# Varying a minibinder against FliE

Our target is the flagellar hook-basal body complex protein FliE, from Gammaproteobacteria.

Target sequence: MSNMEINNVLAQMRAMSAQASNTVAEAKPTNSSDFSTMLSQSIEAVNKTQQEASTLSEAFTKGETDASLAEVMVSLQKANLSFQTVLQTRNKLVDAYKDVMRMSM

Starting binder sequence: SLLKTARFLASVANKAAGFVMKAAKEAENISAKDIEKHAKSLKNELIQYKKDNPGLSEKTFKRFVRPSFKAFFGELKAGIGKANN

This is the structural model for those sequences.
Amino acid sequence: MSNMEINNVLAQMRAMSAQASNTVAEAKPTNSSDFSTMLSQSIEAVNKTQQEASTLSEAFTKGETDASLAEVMVSLQKANLSFQTVLQTRNKLVDAYKDVMRMSM
Amino acid sequence: SLLKTARFLASVANKAAGFVMKAAKEAENISAKDIEKHAKSLKNELIQYKKDNPGLSEKTFKRFVRPSFKAFFGELKAGIGKANN
């Protein structure tokens, strides 16, 4: 296998990684990849849940909402659960990666 | 071929990203056991692929694996940090 073929494949994979690292429009014209889209949607979903909880909690403190204390608590619990579950998922995937990289294969 | 390996690793990355999206949107349906099972499944896919492709050296395989995962984990950590602000 030639070094040129290996380097071309590695460059392609680095482009995918760079695209995932940077959601700015430096993305290749061939690719609005499912990977990049799913990652962006995941981050947006967590952000939205956090923002909703923050907005409702602030309005409740000011007496500017009809929401009950229970509704505020549920909103805060949703935001915390979403964040913690994504964090745990990421950490376990990092563990799996480390296992593979240190194995003799 | 090395193109086959790149396609495989892209597939694994997509599965990982899909599970992260499920975790973000359906957290109430995902247990710590589900997370561990998913991570083990992806690890086993990587191990099995190398086993099924003995002509692919360990060094070359790991050169492909590293960039697939490094940016992915960095982006998740950075993005989730912003979600807390």

Every structure and outcome here is computed rather than measured, so real binding may differ.

## Along the three binder helices

We begin with K to Y at position 43, in the binder's second helix. The lysine lies against target A96, D99 and V100, forming a salt bridge with D99. The variant scores far below the starting design, our baseline, and the model cannot place it reliably. Tyrosine gives up the charge pairing, and its ring may also fit poorly.

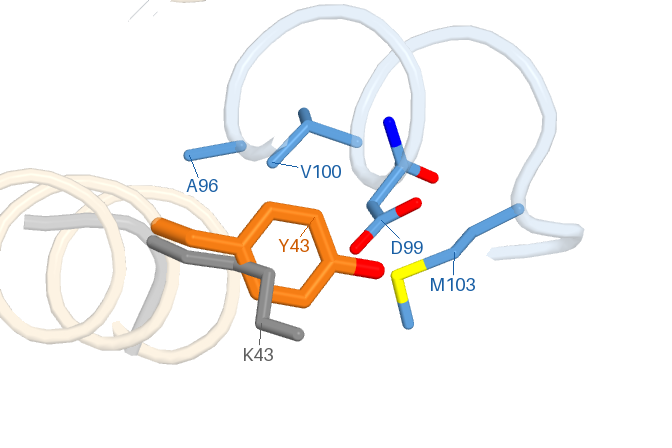
K to Y at position 43, overlaid on the baseline pose, with the old side chain gray, the new one orange, and target A96, D99, V100 and M103 blue. Throughout, dashed lines are the polar contacts of just the one model drawn; the text goes by what most predictions agree on, which may be fewer bonds.

Next, take A to I at position 13, where the first helix meets target F35. Predicted binding is about the same, so we keep alanine. Isoleucine still touches F35, and contacts gained elsewhere may offset those lost by binder N14 and A17.

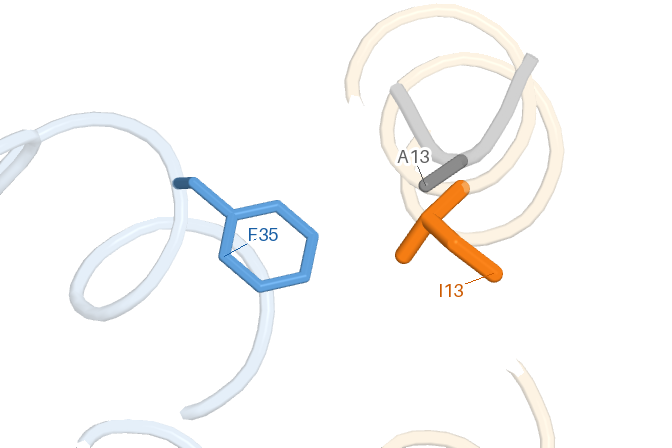
A to I at position 13, beside target F35.

In the third helix, we try E to S at position 58. The glutamate touches target S104 and M105 and hydrogen-bonds to the M105 backbone. This scores level with the baseline, which stays. Serine keeps only the packing against M105, suggesting that the hydrogen bond is dispensable.

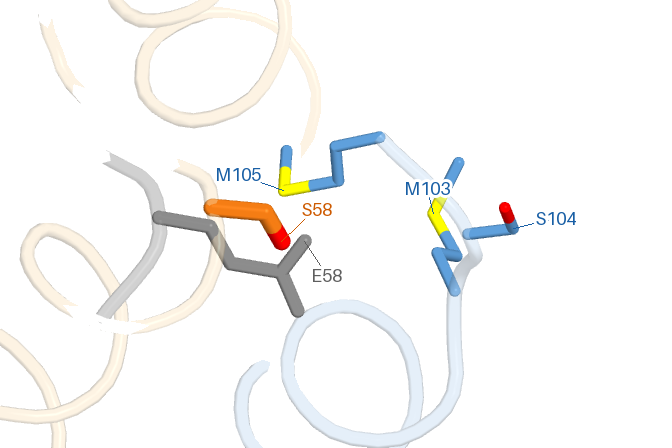
E to S at position 58, with target M103, S104 and M105.

What about A to V at position 27, which rests against target L81 and T85? By the model, this variant is far less likely to bind. No convincing complex emerges, perhaps because a branched side chain needs more room than these helices leave.

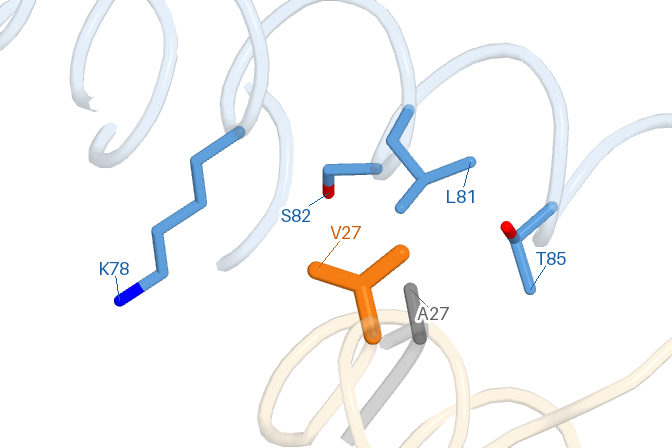
A to V at position 27, with target K78, L81, S82 and T85.

Next door is E to L at position 28, where the glutamate only grazes target L81. The replacement is expected to reduce affinity sharply. Yet leucine packs against target K78 and L81, and although binder L76 loses target L39, the contacts don't explain so large a drop.

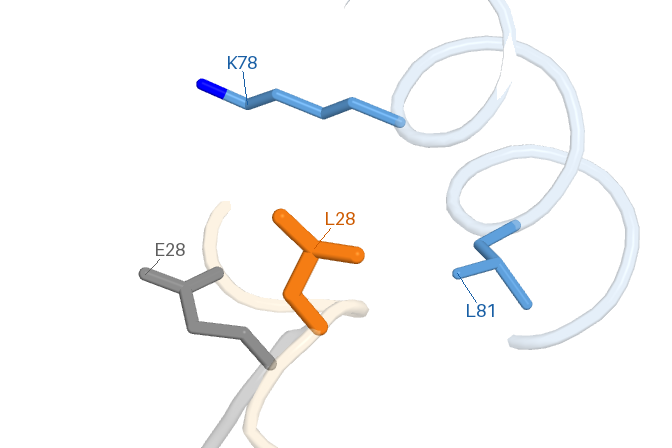
E to L at position 28, near target K78 and L81.

Back in the second helix, consider L to W at position 46, which contacts target V100. The variant is predicted to bind far worse, and its placement becomes uncertain. I read this as a site suited to leucine's particular size and nonpolar character.

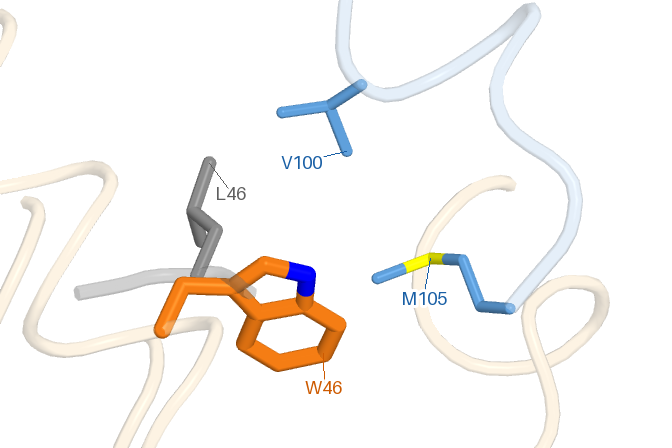
L to W at position 46, overlaid on the baseline pose beside target V100 and M105.

The next round makes F to R at position 19, where the first helix lays a ring against target T89. It scores far below the baseline, with no dependable bound arrangement. A flexible, charged side chain is probably a poor substitute for that nonpolar surface.

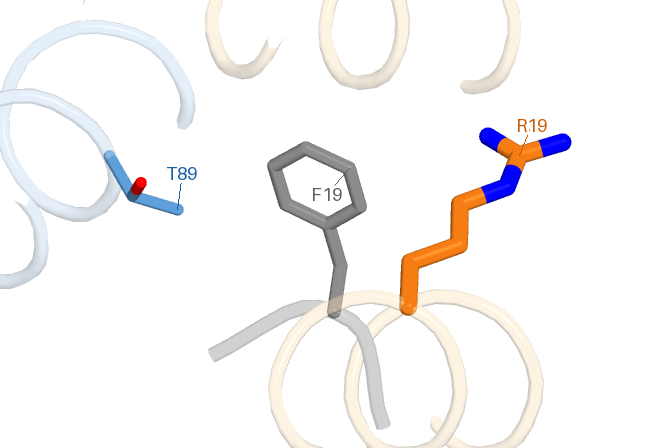
F to R at position 19, overlaid on the baseline pose beside target T89.

## Around the target's C-terminal end

Now take K to R at position 62, in the third helix. The lysine hydrogen-bonds to the backbones of target M101 and M103 and packs against M101 and M105. We get worse predicted binding. Arginine holds on to M101 but loses M103 and M105, so shape seems to matter here even when charge is preserved.

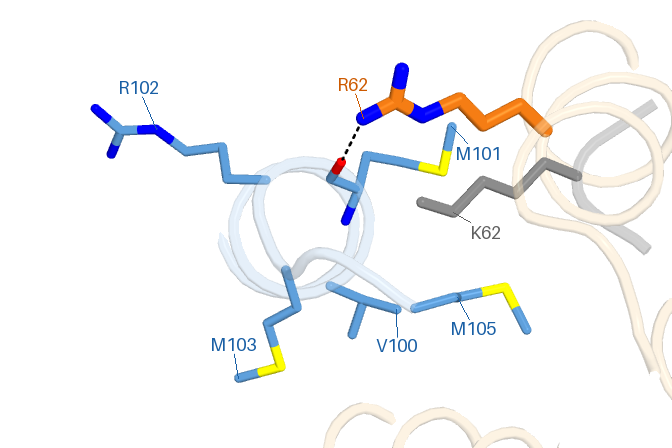
K to R at position 62, with target V100, M101, R102, M103 and M105.

We return to the leucine facing target V100, with L to D at position 46. This is expected to reduce affinity greatly, and the model finds no trustworthy complex. Burying a carboxylate is generally costly. Together with tryptophan, it suggests that this site needs both hydrophobicity and moderate size.

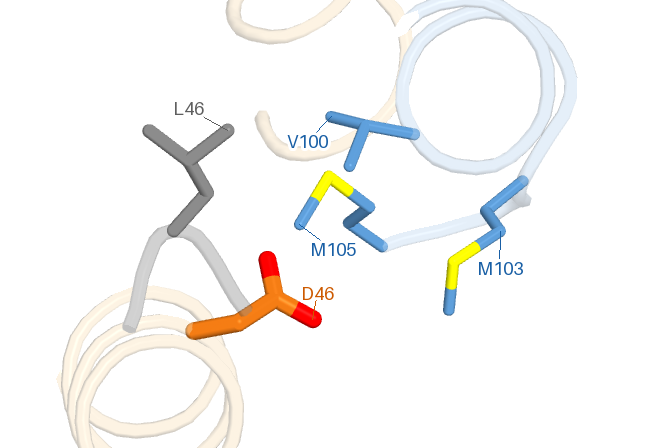
L to D at position 46, overlaid on the baseline pose with target V100, M103 and M105.

## The first helix near target S42 and V86

Here is A to E at position 23, where the methyl group sits against target T85 and V86. The model rates binding as much less likely and leaves the pose unresolved. Glutamate presumably brings too much length and charge into a close fit.

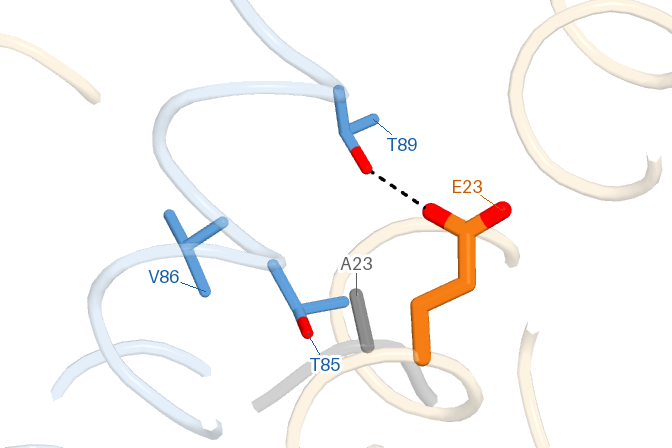
A to E at position 23, with target T85, V86 and T89.

Nearby, we try M to L at position 21. The methionine touches target M38 and Q41, while its backbone hydrogen-bonds to target S42. This replacement is expected to enhance affinity, and it becomes our baseline. Leucine keeps those interactions and adds packing against S42. Elsewhere, binder E36 gains a salt bridge with target K92, among other shifts. The less flexible leucine may fit more neatly, though the distant changes could contribute.

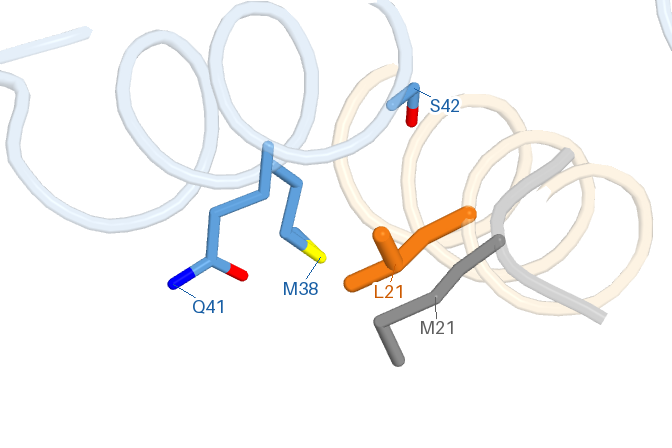
M to L at position 21, with target M38, Q41 and S42.

With binder L21 in place, we make A to G at position 24. The alanine packs against target S42, and its backbone hydrogen-bonds to target S82. The variant scores below the baseline. Glycine retains the hydrogen bond but loses the packing, so the methyl group probably fills useful space and may also steady the helix.

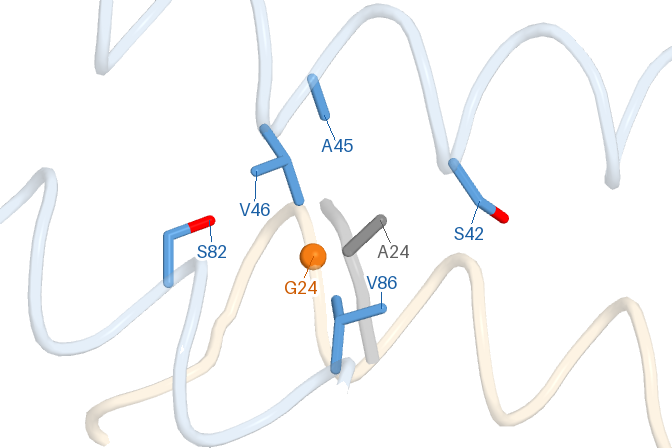
A to G at position 24, with target S42, A45, V46, S82 and V86.

## The face of the third helix

Now consider K to D at position 77. The lysine lies against target R90, putting positive charges close together. The variant is predicted to bind better, and we carry it forward. Aspartate forms a salt bridge with R90. Turning repulsion into attraction is the likely reason, apparently outweighing the loss of binder F73's backbone hydrogen bond to that arginine.

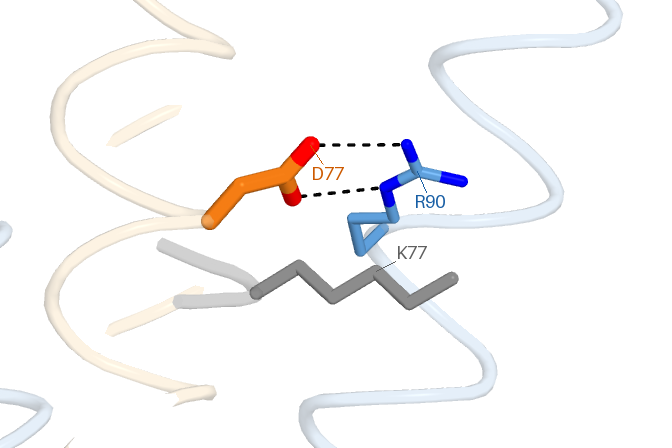
K to D at position 77, facing target R90.

From this baseline comes F to V at position 72, whose ring touches target F35, L39 and L93. By the model, binding becomes less likely. Valine reaches only L39, which suggests that it takes a large hydrophobic side chain to span these two target helices.

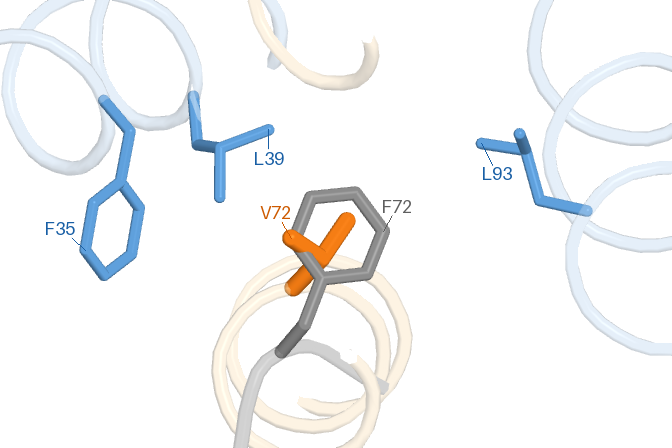
F to V at position 72, with target F35, L39 and L93.

And F to M at position 64, where the ring contacts target V9? Expected affinity hardly changes, and the baseline stands. Methionine makes no consistent contact with the target, so this patch probably contributes little.

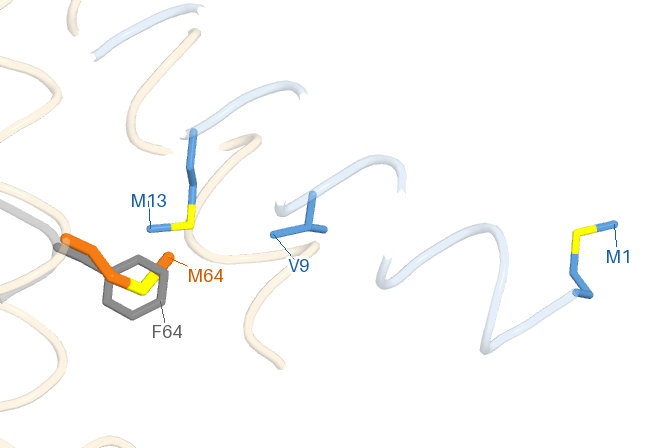
F to M at position 64, with target M1, V9 and M13.

## Along the target helix from F35 to Q50

On the binder's first helix, we try A to Y at position 17, nestled among target F35, M38 and L39. It scores far below the baseline. Tyrosine touches the same residues, but binder N14 loses its hydrogen bond to the F35 backbone and its contact with M38, while binder A16 loses target L93. The ring may be wedging its neighbours away.

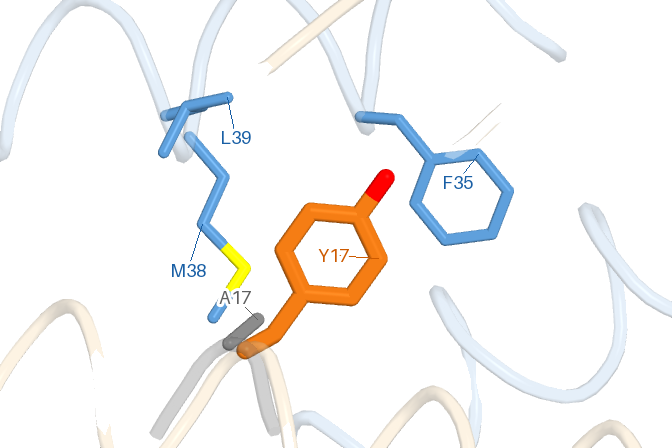
A to Y at position 17, with target F35, M38 and L39.

In the loop after the third helix, take A to L at position 83. The alanine only brushes target I43, N47 and Q50. The variant is more likely to bind, by the model, and we keep it. Leucine packs against target I43, V46, N47 and F83, while binder N84 gives up its contact with F83. The longer side chain appears to cover a largely hydrophobic patch that alanine leaves open.

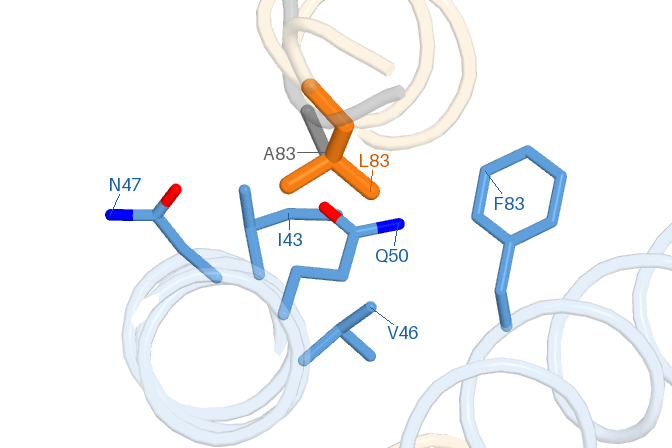
A to L at position 83, with target I43, V46, N47, Q50 and F83.

## The whole interface

The best design combines M to L at position 21, K to D at position 77 and A to L at position 83. It scores far above the start, with a confidently predicted interface.

Final binder sequence: SLLKTARFLASVANKAAGFVLKAAKEAENISAKDIEKHAKSLKNELIQYKKDNPGLSEKTFKRFVRPSFKAFFGELDAGIGKLNN

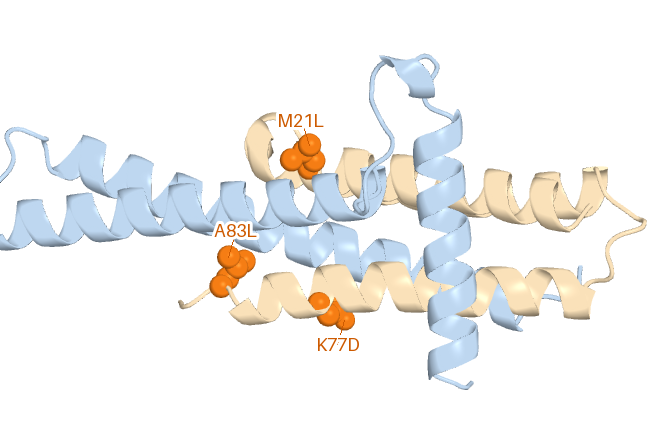
The final complex, with FliE pale blue, the binder pale orange, and side chains that differ from the start as orange spheres.

So what does FliE want from a binder? The predictions favor hydrophobic side chains matched to the available space: leucine at 21 against target Q41 and S42, at 46 against target V100, and at 83 against target I43, V46 and F83. They favor phenylalanine at 19 on target T89, and at 72 across target F35, L39 and L93.

Among polar contacts, they favor aspartate at 77 opposite target R90, lysine at 43 opposite target D99, and lysine at 62 for the target's C-terminal backbone. Binder positions 13, 58 and 64 tolerate the replacements tried.

Where the helices pack closely, at binder positions 17, 23, 24 and 27, alanine is preferred to each alternative tested. By these predictions, we should avoid adding bulk at 17, 23, 27 or 46, trimming 24 or 72, introducing charge at 19, 23 or 46, placing leucine at 28, and facing target R90 with another positive charge.